Engineer: The target is a TRAM domain-containing protein from Haloarcula: MLKQQQRSCERASVVVSPMDDDGRMELRDVEADETYEVVDYIDSELATKLRSLSAGEAVNLELLSGSESGVFGAVRIESSGPSARFQ

The starting antibody Fv is: VH: DVQLQESGPSLVKPSQTLSLTCSVTGDSDTGGMYSWIRKFPGNRLEYMGYVSLFGFVFYNPSLKSRISITRDTSKNQYYLDLNSVTTEDTATYYCANQFRLYWGQGTLVTVSA VL: DIVLTQSPATLSVTPGNSVSLSCRASQSVDDYLHWYQQKSHESPRLLIKYATTLESGIPSRFSGSGSGTDFTLSINSVETEDFGMYFCQQQYGSLLTFGGGTKLEIK

Predicted starting complex, target first:
């Protein structure tokens, strides 16, 4: 039931505000040019990986929508995203 | 300021289910990984698991089939159910926030016939 | 499981002297190592987060150092209120683990 309404989506993103002491971080979806927040994480290991990111770093995230627009839970880091910008 | 308060029975009989509530006050926008930790007689601490704001869970493998951690966002409460308890489950039970690293006051639960 | 080994198990000190408490992890936890103080009948109190960051409201006589596998909590000029148990905790993996503790007691 609940899973039918919590669709996952993938967003190629750049960190705007790194994870703070409350576990919140802010990213920009580079394709939609929209800022969104991540406030939850599928597990502690993912939270650890995302905490290491600084502003301006790219990451491709699989996300689940929360009850509020623009607020998400992170499920995984996807291997093919903006971080591979063909430098 | 955020405060966490554990509540529930202080005495549970063997084979019953231990049910505890963690009430969170003082409002927080935190990523919602709230965990349960217990301290046995003799000061050994054991991490039991967490539930997140979106309902993601992790359980300590040593407790796997006996434990359930759930939440009610409308009440800002987090719940621990531990099935089929024995006297070895006697401990002080704490809830904690895994990002802010705040612990509740703790509640002693004794499992005794 | 990531095992945290704390030493010594008990540390006797005269107030005014300085001490160091050790926590060693069985594998790297990067900087995901926290230190707590717990006095009798109280909940754990966070002292140091992420190996070296002093928690707000904690006296500056407390400091943390280390990364990876070897971590130290230092207390300069121990005060009588500092006696009690000290635990390290790692948050690198999903299964959080704790050290066995060091009891700091008056000499």
């Amino acid at each position: 039931m609940l899973k039918q309404q919590q669709r996952s989506c993938e967003r190629a993103s750049v960190v705007v505000s790194p994870m703070d002491d409350d576990g919140r971080m802010e990213l920009r979806d580079v394709e939609a040019d929209e800022t969104y927040e991540v406030v939850d994480y599928i597990d502690s290991e993912l939270a650890t990986k995302l905490r290491s990111l600084s502003a301006g770093e790219a990451v491709n995230l699989e996300l689940l929508s929360g009850s509020e627009s623009g607020v998400f839970g992170a499920v995984r880091i996807e291997s093919s995203g903006p971080s591979a910008r063909f430098q | 300021d955020v405060q966490l308060q554990e509540s529930g029975p202080s005495l549970v009989k063997p084979s019953q289910t231990l049910s505890l509530t963690c009430s969170v006050t003082g409002d927080s926008d935190t990523g919602g990984m709230y965990s349960w930790i217990r301290k046995f007689p003799g000061n050994r601490l054991e991490y039991m698991g967490y539930v997140s704001l979106f309902g993601f869970v992790f359980y300590n493998p040593s407790l796997k089939s006996r434990i359930s951690i759930t939440r009610d966002t409308s009440k800002n409460q987090y719940y621990l159910d531990l099935n089929s308890v024995t006297t070895e489950d006697t401990a002080t039970y704490y809830c904690a926030n895994q990002f802010r690293l705040y612990w509740g006051q703790g509640t002693l639960v004794t499992v005794s016939a | 499981d990531i095992v945290l080994t704390q030493s010594p198990a008990t540390l006797s000190v005269t107030p005014g002297n300085s001490v160091s408490l050790s926590c060693r992890a069985s594998q790297s936890v990067d900087d995901y190592l926290h230190w707590y103080q717990q006095k009798s009948h109280e909940s754990p109190r966070l002292l140091i987060k992420y190996a070296t960051t002093l928690e707000s409201g904690i006296p500056s006589r407390f400091s943390g150092s280390g990364s990876g596998t070897d971590f130290t909590l230092s207390i300069n000029s121990v005060e009588t209120e500092d006696f009690g148990m000290y635990f390290c905790q790692q948050q690198y993996g999903s299964l959080l683990t704790f050290g066995g503790g060091t009891k700091l007691e008056i000499k």

Analyst: All structures and binding effects here are computed, as none of these binders has been made or tested.

Engineer: Numbering sequentially along each chain, what does VH phenylalanine 99 to methionine do?

Analyst: This CDR-H3 ring rests against the target's Met19, Asp22, Gly23, Tyr41 and Ala47. Predicted binding is about the same. Methionine keeps only Gly23, and VH Gln98 loses a hydrogen bond, so the contacts don't explain the tie. The parent sequence stays.

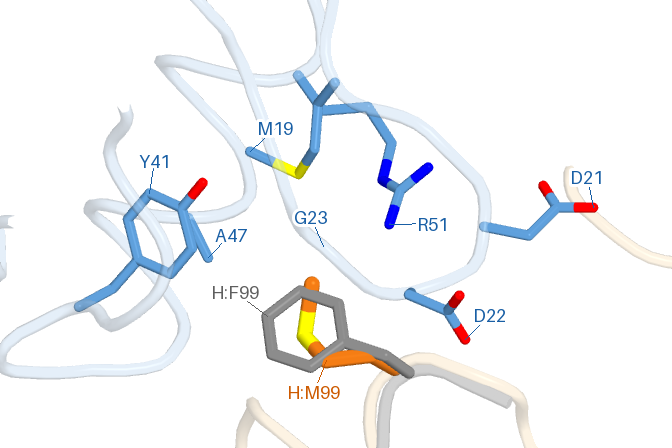
VH phenylalanine 99 to methionine near target Met19, Gly23 and Tyr41, with the old side chain gray, the new orange and target residues blue. Dashes in these pictures mark polar contacts in a single prediction; the discussion ignores those that don't recur across predictions.

Engineer: And VL serine 94 to histidine?

Analyst: The serine, in CDR-L3, grazes target Asp43, Ser44 and Glu45. Predicted affinity hardly moves. Histidine only skims the last two, probably too loosely to matter, and isn't kept.

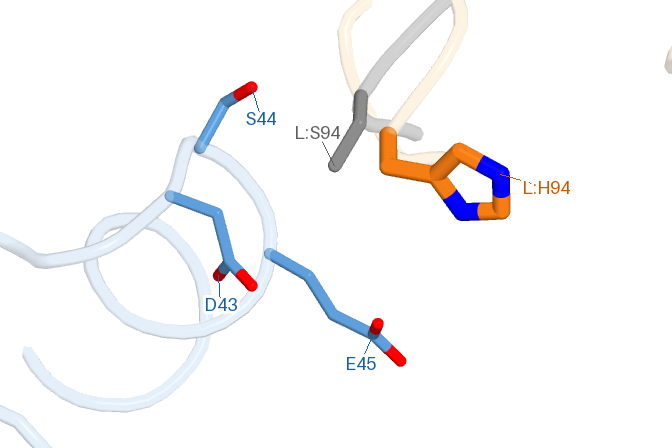
VL serine 94 to histidine beside target Asp43, Ser44 and Glu45.

Engineer: What about combining VH phenylalanine 54 to tyrosine, VH arginine 100 to lysine and VL tyrosine 32 to tryptophan?

Analyst: On the target, Phe54 nestles among Val39, Asp40, Ser65, Gly66, Phe72 and Gly73, Arg100 pairs with Asp22, and Tyr32 hydrogen-bonds to Thr48 and Arg51. The set is predicted to impair binding and is dropped. Tyr54 trades target Val39 for a bond to Val71's backbone, and lysine keeps the salt bridge. Tryptophan loses both hydrogen bonds, a plausible but unisolated cause.

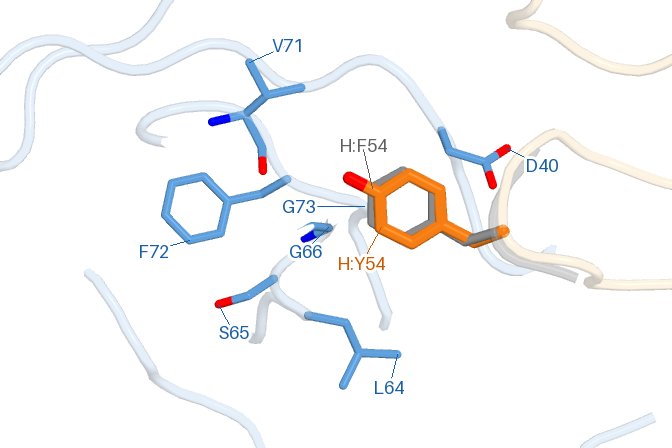
VH phenylalanine 54 to tyrosine among target Asp40, Val71 and Phe72.

Engineer: VH leucine 53 to tyrosine?

Analyst: This CDR-H2 leucine binds target Asp40 through its backbone. Predicted binding holds level. Tyrosine makes the same bond, which presumably needs no particular side chain. Leucine stays.

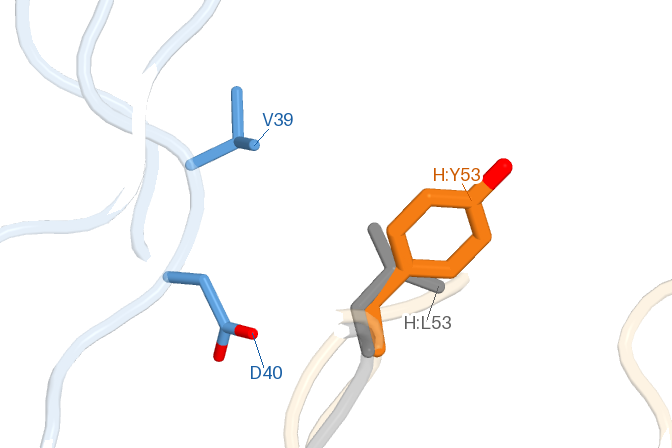
VH leucine 53 to tyrosine near target Val39 and Asp40.

Engineer: Take VH tyrosine 50 to tryptophan, VH leucine 53 to lysine and VL tyrosine 50 to leucine.

Analyst: VH Tyr50 hydrogen-bonds to target Ile42's backbone, Leu53 holds Asp40, and VL Tyr50 leans on Arg51. Predicted affinity decreases, so none is kept. Lysine and leucine preserve their contacts, but tryptophan loses the hydrogen bond, and VL Asp31's salt bridge to target Arg51 disappears. Either loss could contribute.

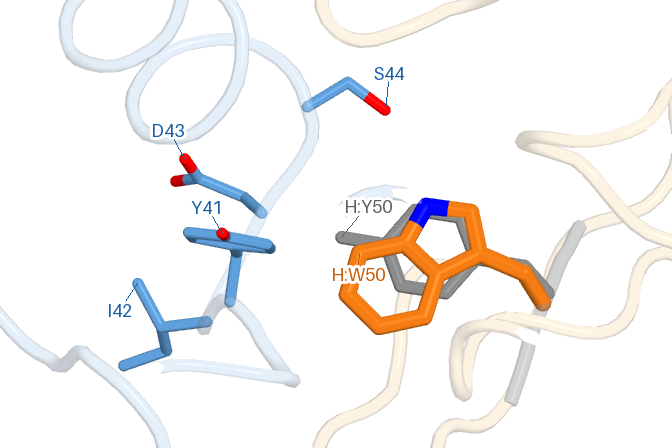
VH tyrosine 50 to tryptophan beside target Ile42 and Asp43.

Engineer: How about VH phenylalanine 54 to methionine, with VL tyrosine 50 to phenylalanine and VL tyrosine 92 to phenylalanine?

Analyst: Phe54 fills its site by target Phe72, Tyr50 meets Arg51, and Tyr92 brushes Glu45 and Thr48. This variant is predicted to bind more weakly and is set aside. The VL contacts shift little, while methionine gains target Leu64 but loses Val39, Ser65 and Phe72. A flat ring may fit better, though the changes aren't separated.

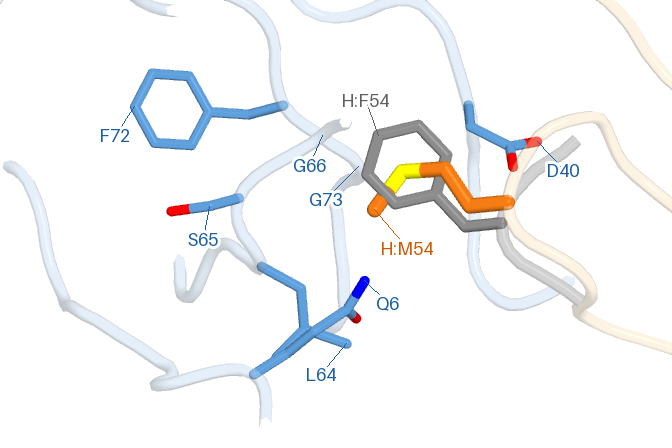
VH phenylalanine 54 to methionine near target Leu64, Gly66 and Phe72.

Engineer: What happens with VH glycine 32 to serine?

Analyst: The glycine, in CDR-H1, scarcely reaches target Val39 and Asp40. Serine is predicted to improve binding. It hydrogen-bonds to Asp40, likely because its small hydroxyl side chain suits that acidic loop. It joins the parent sequence.

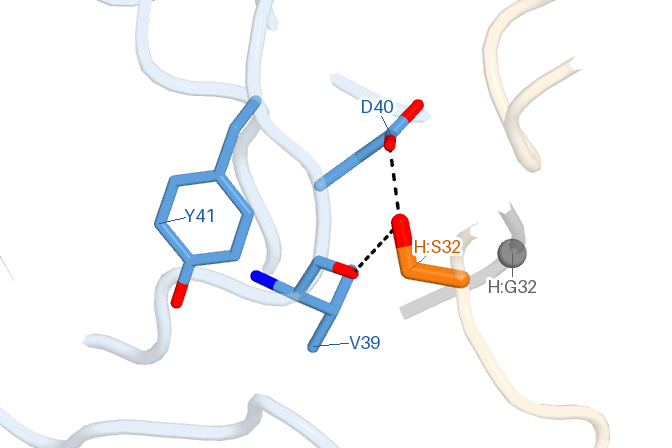
VH glycine 32 to serine beside target Val39 and Asp40.

Engineer: And VH threonine 30 to arginine?

Analyst: Threonine lies at the edge of target Arg24. The change brings a predicted gain and carries forward. The new arginine sits close to Arg24, where like charges should repel, so the contacts leave this unexplained.

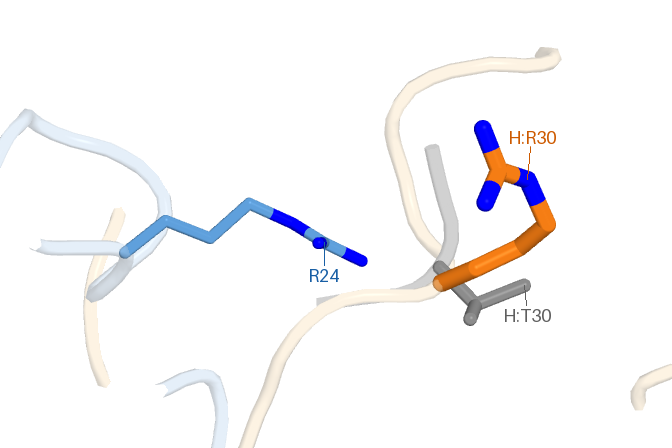
VH threonine 30 to arginine next to target Arg24.

Engineer: VH methionine 33 to tyrosine?

Analyst: Methionine lies against target Tyr41, Asp43 and Ser44. Predicted affinity is essentially unchanged. Tyrosine adds hydrogen bonds to their backbones, but the cost of shedding water may cancel the benefit. Methionine stays.

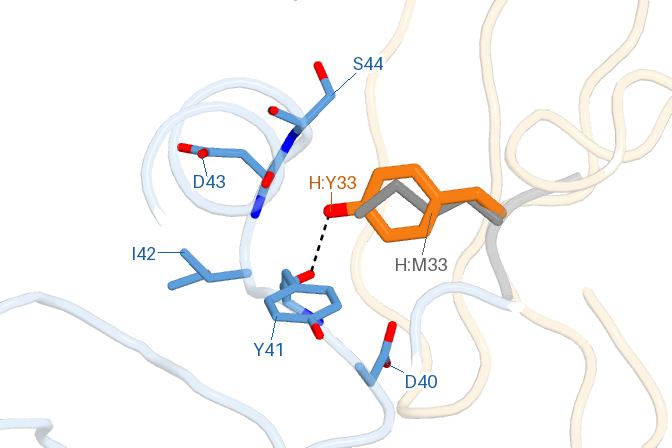
VH methionine 33 to tyrosine by target Tyr41, Asp43 and Ser44.

Engineer: What of VH glycine 31 to serine, VH methionine 33 to phenylalanine and VL leucine 96 to serine?

Analyst: Gly31 just skims target Asp22, Met33 covers Tyr41, Asp43 and Ser44, and Leu96 has no stable target contact. Predicted binding is stronger, and all three enter the parent sequence. Ser31 hydrogen-bonds to Asp22's backbone, Phe33 keeps methionine's partners, and Ser96 stays uninvolved. VH Tyr50 and Leu53 also gain packing. The fit may be snugger, but no single change can take credit.

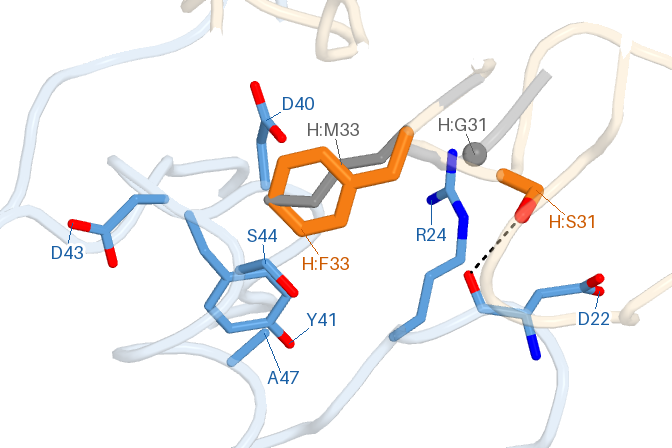
VH methionine 33 to phenylalanine and glycine 31 to serine near target Asp22, Tyr41 and Asp43.

Engineer: And VL serine 94 to tyrosine?

Analyst: Serine still sits lightly by target Asp43, Ser44 and Glu45. The result is a predicted loss, so serine remains. Tyrosine presses against Glu45. Since histidine was tolerated, perhaps this larger ring crowds the helix.

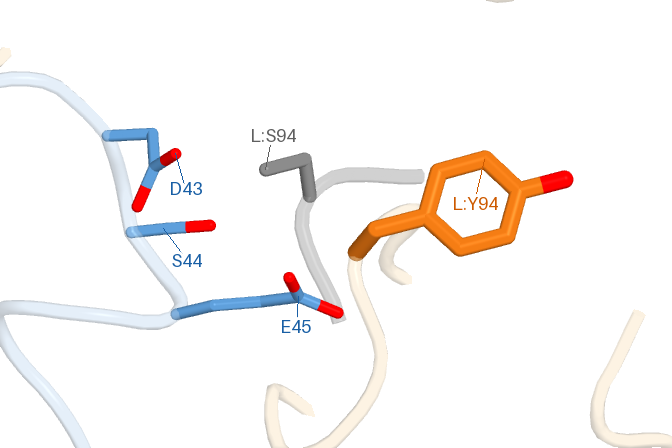
VL serine 94 to tyrosine by target Ser44 and Glu45.

Engineer: Consider VH phenylalanine 33 to methionine, VH phenylalanine 54 to arginine and VL serine 94 to asparagine.

Analyst: Phe33 covers target Tyr41, Asp43 and Ser44, Phe54 occupies its site by Phe72, and Ser94 remains peripheral. Predicted binding is weaker, and the parent sequence stands. Arg54 forms a salt bridge with target Asp40, and Asn94 bonds to the backbone of Ser44 and Glu45. However, Met33 makes only glancing contact and Arg54 loses Val39, Ser65 and Gly66. Lost packing may outweigh the polar additions.

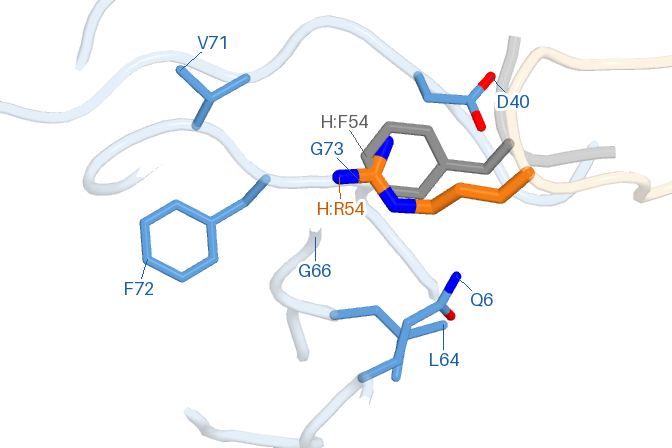
VH phenylalanine 54 to arginine near target Asp40, Phe72 and Gly73.

Engineer: How do VH glycine 55 to proline, phenylalanine 56 to leucine and arginine 100 to tyrosine fare together?

Analyst: Gly55 grazes target Asp40, Phe56 rests on Tyr41, Ile42 and Leu64, and Arg100 touches Asp21 and pairs with Asp22. Predicted affinity decreases sharply, and the set is discarded. The variant can't be placed reliably, so its contacts are unknown. Proline might distort CDR-H2, leucine offers less surface, and tyrosine cannot form a salt bridge.

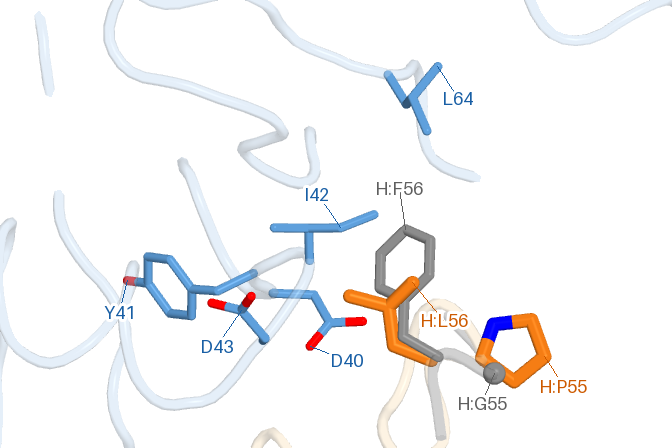
VH phenylalanine 56 to leucine and glycine 55 to proline, overlaid on the parent sequence's pose near target Tyr41, Ile42 and Leu64.

Engineer: VH arginine 30 to proline?

Analyst: In the current parent sequence, arginine lies against target Arg24 and hydrogen-bonds to it through its own backbone. Proline is predicted to bind far more weakly, so arginine stays. Steady contact here vanishes, and VH Asp29 ends up near the like-charged target Asp22. Proline's rigid backbone, lacking an amide hydrogen, probably reshapes the loop.

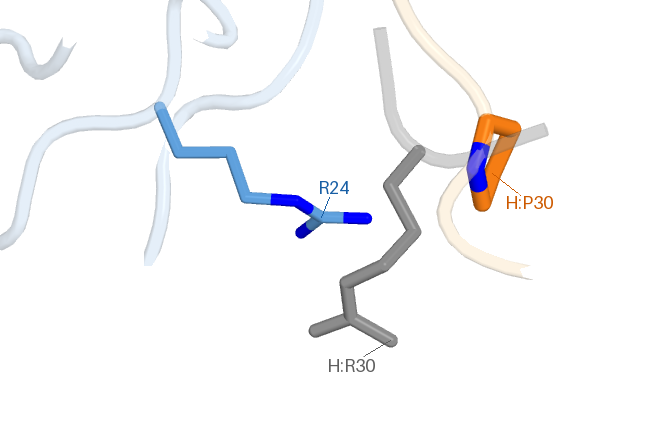
VH arginine 30 to proline beside target Arg24.

Engineer: And VH serine 32 to valine?

Analyst: Serine hydrogen-bonds to target Asp40. Valine is predicted to impair binding and isn't kept. It touches target Gly23, Val39, Asp40 and Tyr41 and makes a backbone bond with Asp22, but loses the bond to Asp40. VH Arg30 and Phe56 also lose packing, suggesting that a branched, nonpolar side chain disturbs the fit.

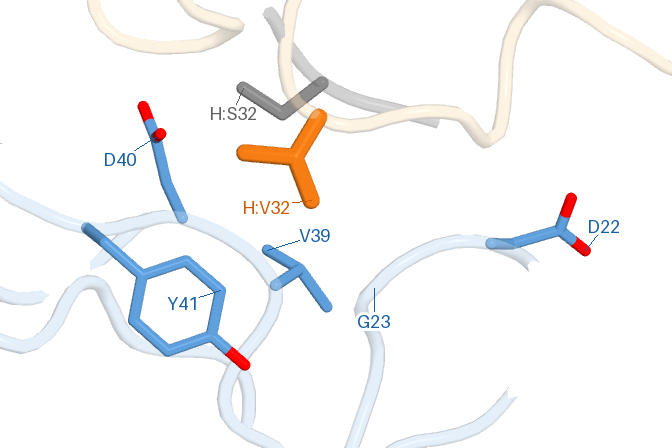
VH serine 32 to valine among target Asp22, Val39, Asp40 and Tyr41.

Engineer: Which design is best overall?

Analyst: The one with VH Arg30, Ser31, Ser32 and Phe33 and VL Ser96. Its interface is confidently modelled, and it is predicted to bind far more tightly than the start: VH: DVQLQESGPSLVKPSQTLSLTCSVTGDSDRSSFYSWIRKFPGNRLEYMGYVSLFGFVFYNPSLKSRISITRDTSKNQYYLDLNSVTTEDTATYYCANQFRLYWGQGTLVTVSA VL: DIVLTQSPATLSVTPGNSVSLSCRASQSVDDYLHWYQQKSHESPRLLIKYATTLESGIPSRFSGSGSGTDFTLSINSVETEDFGMYFCQQQYGSLSTFGGGTKLEIK

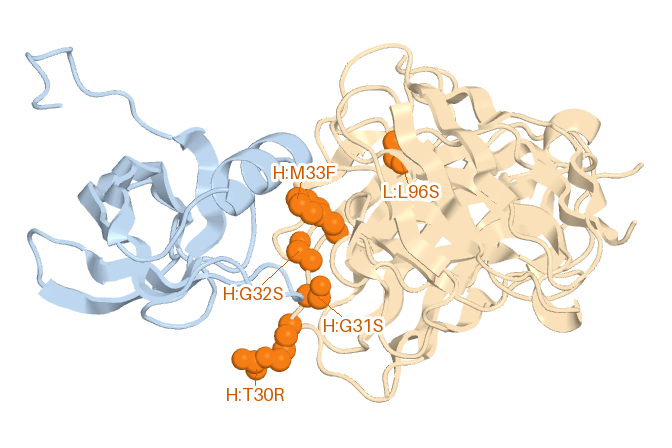
The final complex, with the target pale blue, the binder pale orange and side chains differing from the start as orange spheres.

Engineer: What does this target want from a binder?

Analyst: The predictions favor small polar groups and aromatic rings around its Val39 to Ser44 stretch. VH Ser32 and Ser52 hydrogen-bond to Asp40, while VH Phe33, Tyr50, Phe54 and Phe56 supply packing. Toward the target's Asp21 to Arg24 loop, they favor VH Arg30, Ser31 and a positive charge at 100. VL Asp31, Tyr32 and Tyr50 hold target Arg51. Several of these preferences rest only on modelled contacts or combined changes.

The predictions disfavor proline at VH 30, valine at VH 32 and tyrosine at VL 94, and every combination replacing VH Phe54 gives a predicted loss. Extra contacts alone don't ensure stronger predicted binding.